User: A tryptophan sits in a strand near the N-terminus of my target, an Ecp2 effector protein-like domain-containing protein from Colletotrichum higginsianum. An antibody Fv is modelled against that site, numbered sequentially along each chain.

Target: MEPLWFPDGRAKDECGSSSFIKDTGPNAPTTGRCRVLMEWAKANNGFFKTYNHHHANGRATWLLKTHPSGKNACAFWIKHDATIGYIGNTDVADLIRDSLKRFEMNFSGAWRVRARGETTCNGYAPGRHKASFTWWVDNE

Starting Fv: VH: EVQLQESGAELVRPGTSVKMSCKAAGYTFADRLTGWVKQRPGHGLEWIGDILPAYSDTNYNEKFKGKATLTADTSSSTAYMQLSSLTSEDSALYYCAREFTSFNHFYDYWGQGTLVTVSA VL: DIVMTQSPASLSASVGETVTITCRASENINKYLTWYQQKQGKSPQLLVYNAANLLEGVPSRFSGSGSGTQFSLKINSLQPEDFGSYYCQHVRGELLTFGTGTKLEIK

Co-folded model of the target and the binder:
Amino acid sequence: MEPLWFPDGRAKDECGSSSFIKDTGPNAPTTGRCRVLMEWAKANNGFFKTYNHHHANGRATWLLKTHPSGKNACAFWIKHDATIGYIGNTDVADLIRDSLKRFEMNFSGAWRVRARGETTCNGYAPGRHKASFTWWVDNE
Amino acid sequence: EVQLQESGAELVRPGTSVKMSCKAAGYTFADRLTGWVKQRPGHGLEWIGDILPAYSDTNYNEKFKGKATLTADTSSSTAYMQLSSLTSEDSALYYCAREFTSFNHFYDYWGQGTLVTVSA
Amino acid sequence: DIVMTQSPASLSASVGETVTITCRASENINKYLTWYQQKQGKSPQLLVYNAANLLEGVPSRFSGSGSGTQFSLKINSLQPEDFGSYYCQHVRGELLTFGTGTKLEIK
């Protein structure tokens, strides 16, 4: 199932501060491809609505990805622990930006980046209106 | 080909309920939002709400909360709307419609409409 | 809630004329505005999305424009099949709102 995205006239910030863990290596996506995703998120106000059903058995799902697939392709991945989780365009843009800023490295002439982290975002689960997200900047 | 077939016209009494259907064909019903729209003469189009069948996740216009109930059956590719506590204000043509994509929330295919007439 | 107000509410025009109808949002909706045409006795049909993008198959005499709170649908050289009602629509968050409507009648 493709990600469900809702446009808005205003930029959306659904998440709090995030941890950042470096995972950059020679097989990570290129920074150019990841920047395409960041620029889309900066230019398109709105939010993603995500369902726990997408994460059955702990599986992540992508929200944005580049084409074609392969070693250089970049995607922004999530999973969360709620029934429904929300993540905004500014959250996605900022997470990719900071991953690039902190963790980009050169491998044989190609700049690459791979990262993950955890953040708390708005959502719904029994007894709470928050979702604990894990996110990745990774290959597709 | 994409098709939305709505159930037939209903003549009902005030204070009762009515349930109408919208059977989808030609696409993956479970993964697309299905919307419901009310049209009375002289009142234009009013959005009632929508449903994502795979998760039975609904959104309602606040005006229709408590009035309309949206459900779906993925095995038969059919969306349903129930209207409760009917009054003459509920006499209208009711459309179901499919959202264009998961990134675009406008309707590219519409049913033919279900006419509801509430008469004492 | 965002209020979508269309102007004029009704309009009479002759075949061959150029008309412009407008849709005003009570808050900034960026470019997330859609136009529908509804002919008498028919379901609405999509014409324009994201303010200015014509759906494939829509005649080029239709054009949409605007951003923010002010949007227009222009119809050059009206044809007999263009008469009917026109609705704008936007999405903000998970909520969808239609405009008040404009009825375009033959003079």
């Amino acid at each position: 199932m493709e990600p469900l995205w809702f446009p808005d006239g205003r930029a959306k910030d659904e998440c709090g501060s995030s941890s950042f863990i470096k995972d950059t290596g020679p097989n990570a996506p290129t920074t150019g491809r990841c920047r395409v995703l960041m620029e889309w998120a900066k230019a398109n106000n709105g939010f993603f609505k995500t369902y726990n059903h997408h994460h059955a058995n702990g599986r992540a799902t992508w929200l944005l990805k580049t084409h074609p697939s392969g070693k250089n392709a970049c995607a922004f991945w999530i999973k969360h622990d709620a029934t429904i989780g929300y993540i905004g365009n500014t959250d996605v843009a900022d997470l990719i930006r900071d991953s690039l800023k902190r963790f980009e490295m050169n491998f044989s002439g190609a700049w690459r980046v791979r990262a993950r982290g955890e953040t708390t975002c708005n959502g719904y689960a029994p007894g709470r209106h928050k979702a604990s997200f894990t996110w990745w900047v990774d290959n597709e | 080909e994409v098709q939305l077939q709505e159930s037939g016209a209903e003549l009902v009494r005030p204070g009762t309920s009515v349930k109408m259907s919208c059977k989808a064909a030609g696409y993956t019903f479970a993964d697309r939002l299905t919307g419901w729209v009310k049209q009375r003469p002289g009142h234009g189009l009013e959005w009632i709400g929508d449903i994502l069948p795979a998760y039975s996740d609904t959104n309602y216009n606040e005006k229709f909360k408590g009035k309309a109930t949206l459900t779906a059956d993925t095995s038969s590719s059919t969306a349903y709307m129930q209207l409760s506590s009917l009054t003459s204000e509920d006499s209208a043509l009711y459309y179901c419609a499919r959202e264009f994509t998961s990134f675009n929330h406008f309707y590219d295919y519409w049913g033919q409409g279900t006419l509801v007439t509430v008469s004492a | 809630d965002i209020v979508m107000t269309q102007s004029p509410a009704s309009l009479s025009a002759s075949v061959g004329e150029t008309v412009t109808i407008t849709c005003r949002a009570s808050e900034n909706i960026n470019k997330y505005l859609t136009w529908y045409q509804q002919k008498q006795g028919k379901s609405p049909q999509l014409l324009v999305y994201n303010a200015a993008n014509l759906l494939e198959g829509v005649p080029s005499r239709f054009s949409g424009s605007g951003s923010g709170t002010q949007f227009s649908l222009k119809i050059n050289s009206l044809q007999p099949e263009d008469f009917g009602s026109y609705y704008c629509q936007h999405v903000r968050g998970e909520l969808l709102t239609f405009g008040t409507g404009t009825k375009l009648e033959i003079k």

What do heavy Leu52Met, heavy Phe103Arg and light Val91Thr do together?

Reply: All structures and outcomes here are computed, not measured. Heavy Leu52 lies against target Met1 and Tyr51, heavy Phe103 in CDR-H3 nestles among Pro3, Trp5, Trp40 and Phe48, and light Val91 grazes Pro7. The calculation strongly disfavors this variant and finds no reliable pose. Putting a charge in that aromatic cluster is a plausible cause, though untested alone.

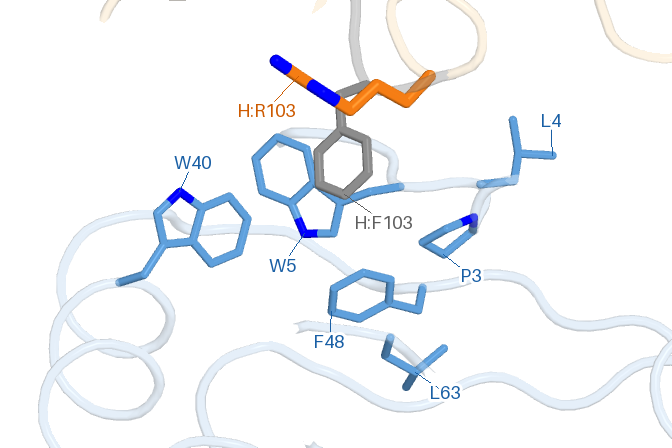
Heavy Phe103Arg overlaid on the earlier pose near Pro3, Trp5, Trp40 and Phe48, with the old side chain gray, the new orange and target residues blue. Each close-up shows one of several predicted models, with close polar atoms joined by dashes; the description keeps to bonds found in a majority of the models.

User: What about heavy Ser56Gly?

Reply: This CDR-H2 serine has no lasting target contact. The mutation is predicted to be harmless but no gain, so the starting design remains the current lead. Glycine makes no contact either, and heavy Tyr55 loses its hydrogen bond to target His54.

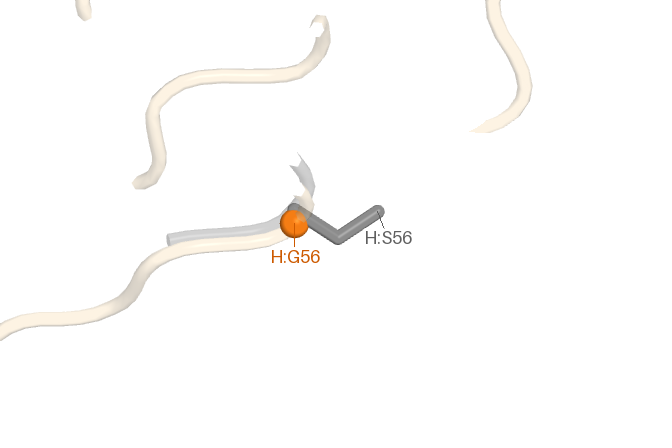
Heavy Ser56Gly, with no target residue close enough to draw.

User: And heavy Thr101Ser with light Val91Asn?

Reply: Thr101 has no steady target contact, and Val91 only brushes Pro7. Predicted binding is essentially unchanged, and neither is kept. Heavy Ser102 gains a hydrogen bond to target Glu2 and light Gly93 one to Pro7, while light Tyr32 leaves Asp8, perhaps an even trade.

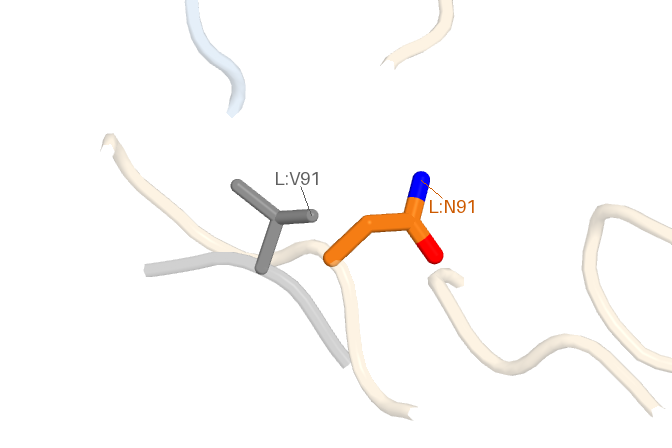
Light Val91Asn, with no target residue close enough to draw.

User: Suppose I combine heavy Leu33Trp, heavy Tyr55Asp and light Glu94Ile?

Reply: Leu33 skims target Leu4 and Phe6. Tyr55 covers Met1, Tyr51 and His53 and hydrogen-bonds to His54. Glu94 rests on Phe6 and Phe47, forms a salt bridge with Lys49 and hydrogen-bonds to Tyr86. This variant is far less likely to bind, by the model, and has no dependable pose. Losing both a ring and a salt bridge may explain it.

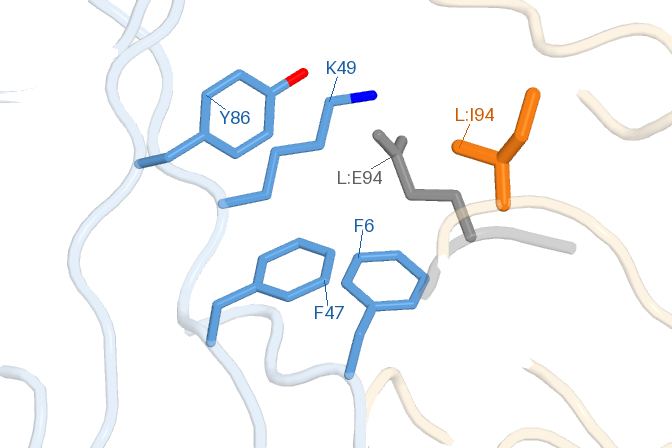
Light Glu94Ile overlaid on the earlier pose near Phe6, Phe47, Lys49 and Tyr86.

User: How do light Asn30Ile and Tyr32Gln fare?

Reply: In CDR-L1, Asn30 lightly touches target Asp8, Gly9 and Asn45, while Tyr32 leans on Pro7 and Asp8. The pair is predicted to be very harmful, leaving the pose uncertain. Aromatic rings stack well on proline, so glutamine may be a poor substitute.

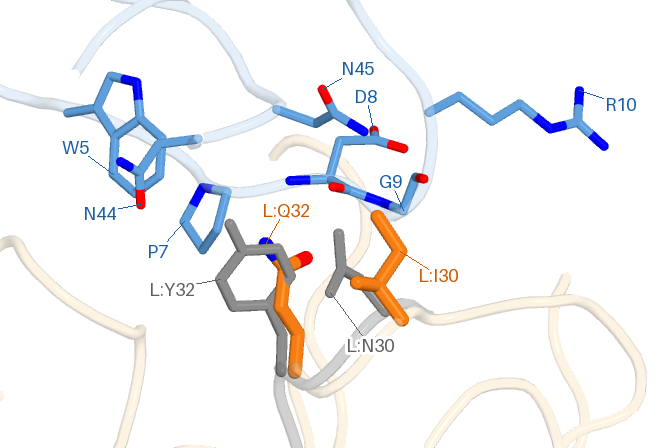
Light Tyr32Gln and Asn30Ile overlaid on the earlier pose near Pro7, Asp8, Gly9 and Asn45.

User: What if heavy Ser56Gly comes with heavy Ser102Asn?

Reply: Ser56 stays clear of the target. Ser102 hydrogen-bonds to the Pro3 backbone, touches Leu4 and pairs backbone to backbone with Trp5. The calculation favors this variant, which becomes the current lead. Asn102 keeps the Leu4 and Trp5 contacts but now lies against Glu2 and hydrogen-bonds to its backbone. Since Ser56Gly alone is neutral, the longer reach of the amide probably supplies the gain.

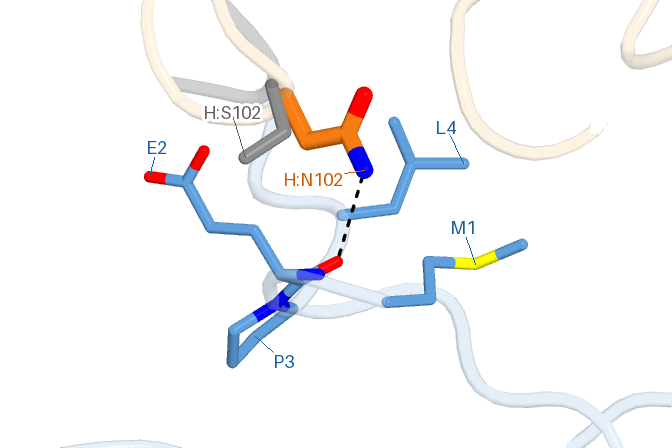
Heavy Ser102Asn beside Met1, Glu2, Pro3 and Leu4.

User: From there, what about heavy Leu33Phe and Tyr55Thr?

Reply: Leu33 just reaches target Leu4 and Phe6, and Tyr55 spans Met1, Tyr51 and His53. Together the mutations are predicted to destabilize the complex. Phe33 packs more fully on Leu4 and Phe6, but Thr55 retains only Tyr51, and light Glu94 loses its hydrogen bond to Tyr86. The losses seem to outweigh the gain.

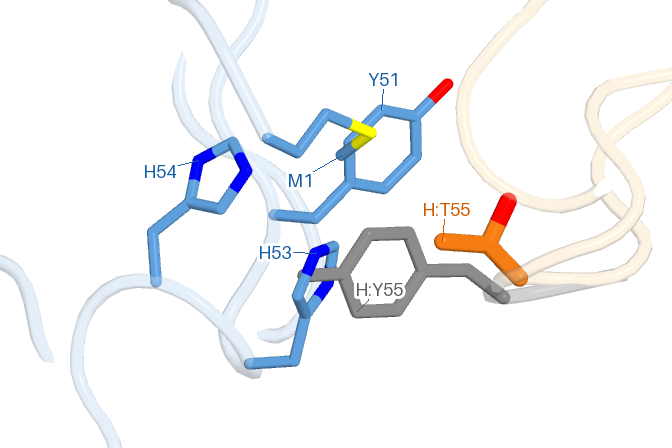
Heavy Tyr55Thr beside Met1, Tyr51, His53 and His54.

User: And heavy Leu52Trp with Asn59Arg?

Reply: Leu52 contacts target Met1 and Tyr51, and Asn59 grazes Lys49. By the model, this variant is less likely to bind. Trp52 trades Met1 for Leu4, Arg59 meets Phe6, and the Tyr86 hydrogen bond disappears. Extra bulk, or a positive charge near Lys49, could be responsible.

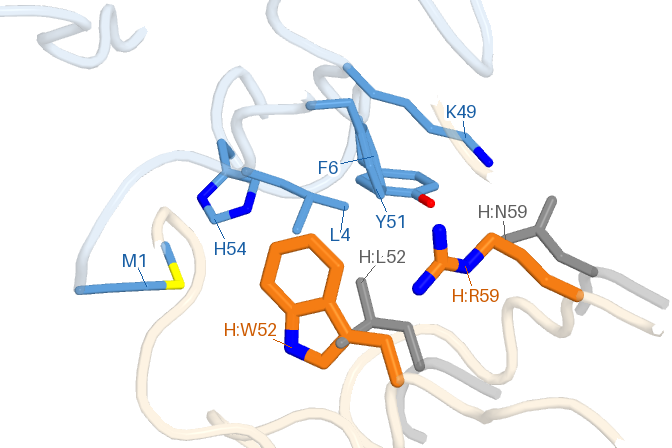
Heavy Leu52Trp and Asn59Arg beside Met1, Leu4, Phe6, Lys49 and Tyr51.

User: What happens with heavy Tyr55Leu and light Gly93His?

Reply: Tyr55 lies across target Met1, Tyr51 and His53, while Gly93 in CDR-L3 skims Pro7, Asp8 and Phe47. Severe destabilization is predicted, with no trustworthy pose. Histidine may crowd a spot that suits glycine, although the lost tyrosine could matter too.

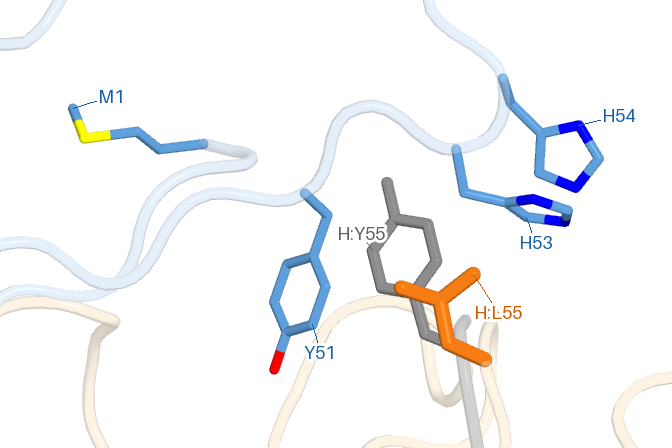
Heavy Tyr55Leu beside Met1, Tyr51, His53 and His54.

User: How about heavy Tyr55Trp, light Asn30Phe and light Tyr32Glu?

Reply: Tyr55 has those same partners, Asn30 brushes target Gly9, and Tyr32 sits on Pro7 and hydrogen-bonds to Asn44. The combination is heavily disfavored by the calculation, and no clear pose emerges. Glutamate would remove a ring and bring negative charge near target Asp8, but the blame cannot be apportioned.

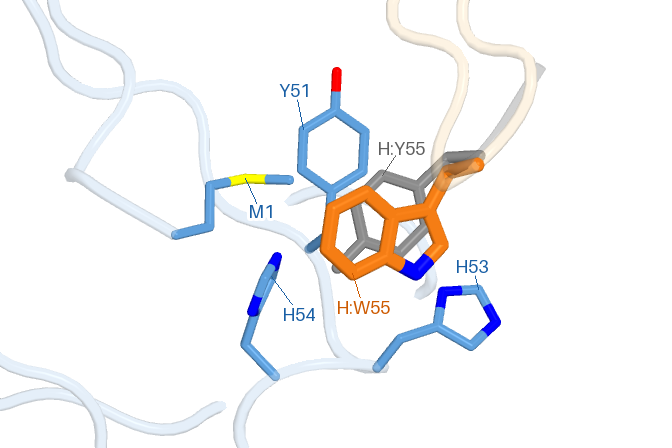
Heavy Tyr55Trp overlaid on the earlier pose near Met1, Tyr51, His53 and His54.

User: And light Tyr32Phe alone?

Reply: This removes the hydroxyl from the residue contacting target Pro7 and Asn44. It is predicted to be harmless, without displacing the current lead. Phe32 keeps Pro7 and adds Trp5, suggesting that the ring matters more than the hydrogen bond.

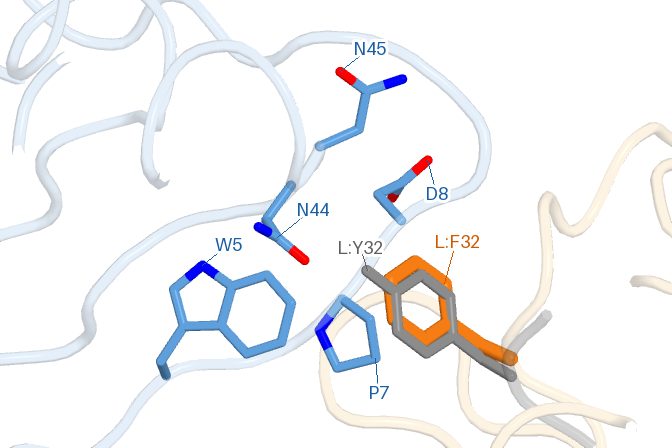
Light Tyr32Phe beside Trp5, Pro7, Asp8 and Asn44.

User: What do heavy Asn102Val and light Glu94Met do?

Reply: Asn102 engages target Glu2, Leu4 and Trp5, while Glu94 contacts Phe6, Phe47, Lys49 and Tyr86. The model makes binding much less likely and cannot place the Fv reliably. Neither replacement can supply the original side chain's polar bonds, which is a likely reason.

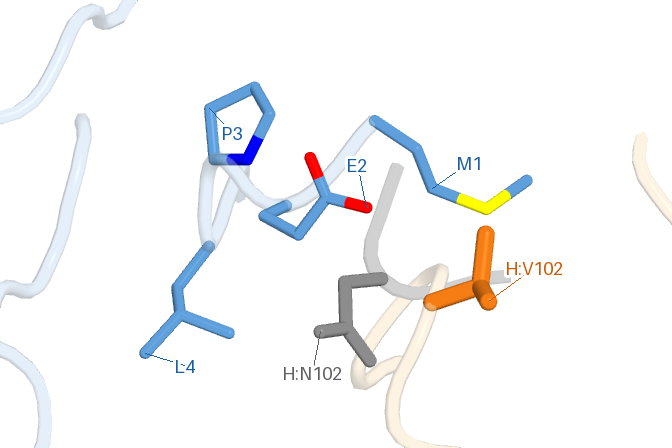
Heavy Asn102Val beside Met1, Glu2, Pro3 and Leu4.

User: And heavy Leu52Pro with light Gly93Asn?

Reply: Leu52 rests against target Met1 and Tyr51, and Gly93 lies just beside Pro7, Asp8 and Phe47. These mutations are predicted to be very harmful, and the pose is unresolved. Proline restricts the backbone and asparagine has less freedom than glycine, so either loop might be distorted.

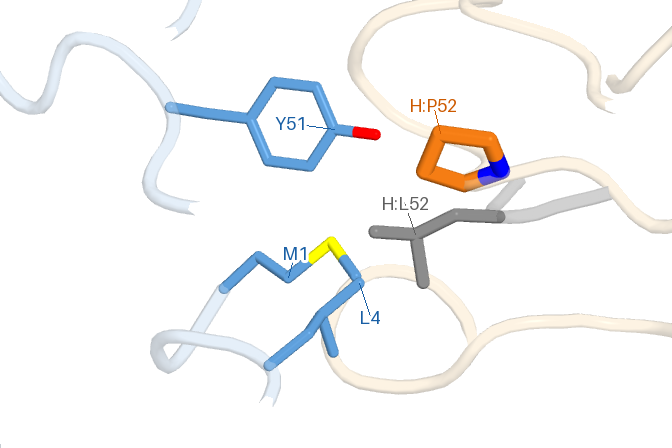
Heavy Leu52Pro beside Met1, Leu4 and Tyr51.

User: What about heavy Thr101Ser, heavy Asn104Gln and light Val91Asn?

Reply: Thr101 now grazes target Glu2, Asn104 has no steady contact, and Val91 brushes Phe6 and Pro7. The trio is predicted to stabilize the complex and joins the current lead. No new contact explains this, and light Glu94 even loses its bond to Tyr86. Ser101 and Asn91 are neutral together in the starting design, which hints at Gln104, but the background differs.

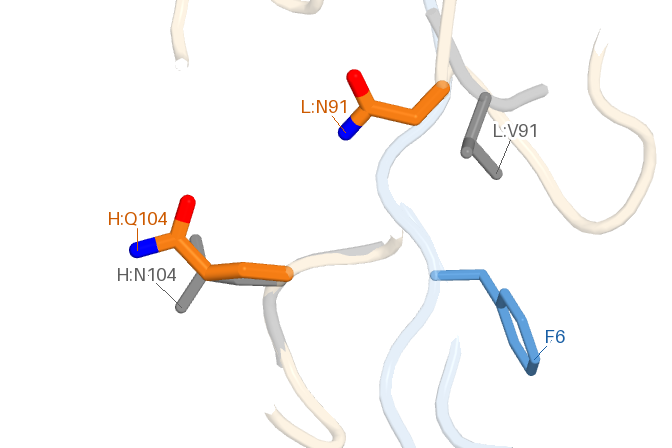
Light Val91Asn and heavy Asn104Gln near Phe6.

User: And heavy Glu99His?

Reply: Glu99 in CDR-H3 has no regular contact with the target. The mutation is predicted to be helpful and is kept. His99 makes no steady contact either, but heavy Leu33 now packs on target Phe6, while light Arg92 nears the like-charged Arg10. The benefit is probably indirect, perhaps through loop shape.

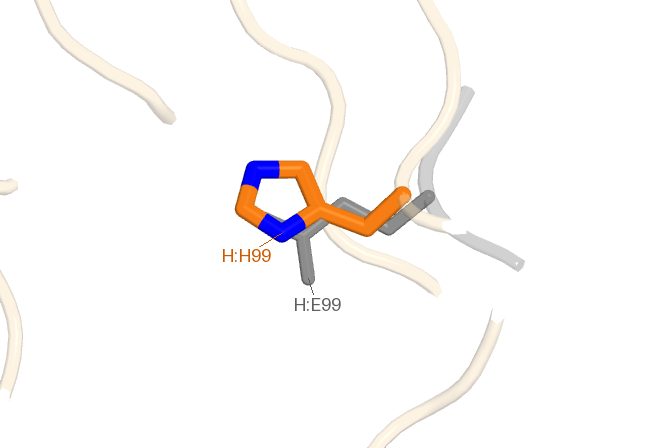
Heavy Glu99His, with no target residue close enough to draw.

User: Which design is best overall, and what does this target want?

Reply: The best carries heavy Ser56Gly, Glu99His, Thr101Ser, Ser102Asn and Asn104Gln, plus light Val91Asn. The calculation strongly favors it over the start and gives a confident interface.

Its sequence: VH: EVQLQESGAELVRPGTSVKMSCKAAGYTFADRLTGWVKQRPGHGLEWIGDILPAYGDTNYNEKFKGKATLTADTSSSTAYMQLSSLTSEDSALYYCARHFSNFQHFYDYWGQGTLVTVSA VL: DIVMTQSPASLSASVGETVTITCRASENINKYLTWYQQKQGKSPQLLVYNAANLLEGVPSRFSGSGSGTQFSLKINSLQPEDFGSYYCQHNRGELLTFGTGTKLEIK

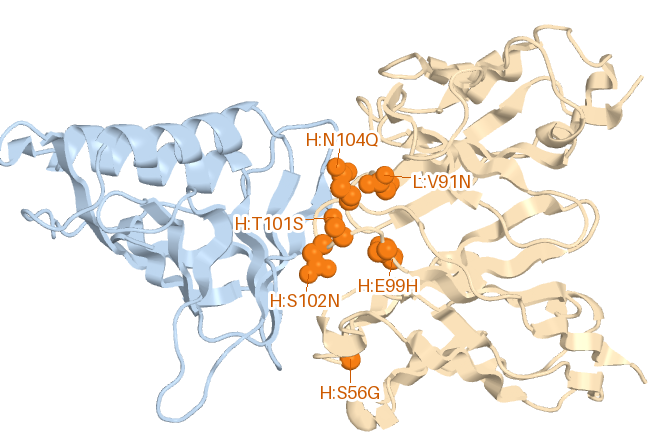
The whole final complex, with the target pale blue, the binder pale orange and side chains that differ from the start as orange spheres.

The predictions favor a CDR-H3 that follows the target's N-terminal strand. Heavy Asn102 bonds to the backbones of Glu2 and Trp5, His105 to that of Trp5, and Phe103 sits among Pro3, Trp5, Trp40 and Phe48. Alongside, heavy Leu52 and Tyr55 cover Met1 and Tyr51, and an aromatic ring at light 32 covers Pro7. Heavy Asp57 and light Glu94 pair with target Lys49, and light Arg92 with Asp8.

The predictions also argue against charge at heavy 103, a side chain at light 93, nonpolar replacements at heavy 102 or light 94, and disturbing heavy Leu52, heavy Tyr55 or the light 32 ring. Those warnings all come from combined mutations, so each is an inference.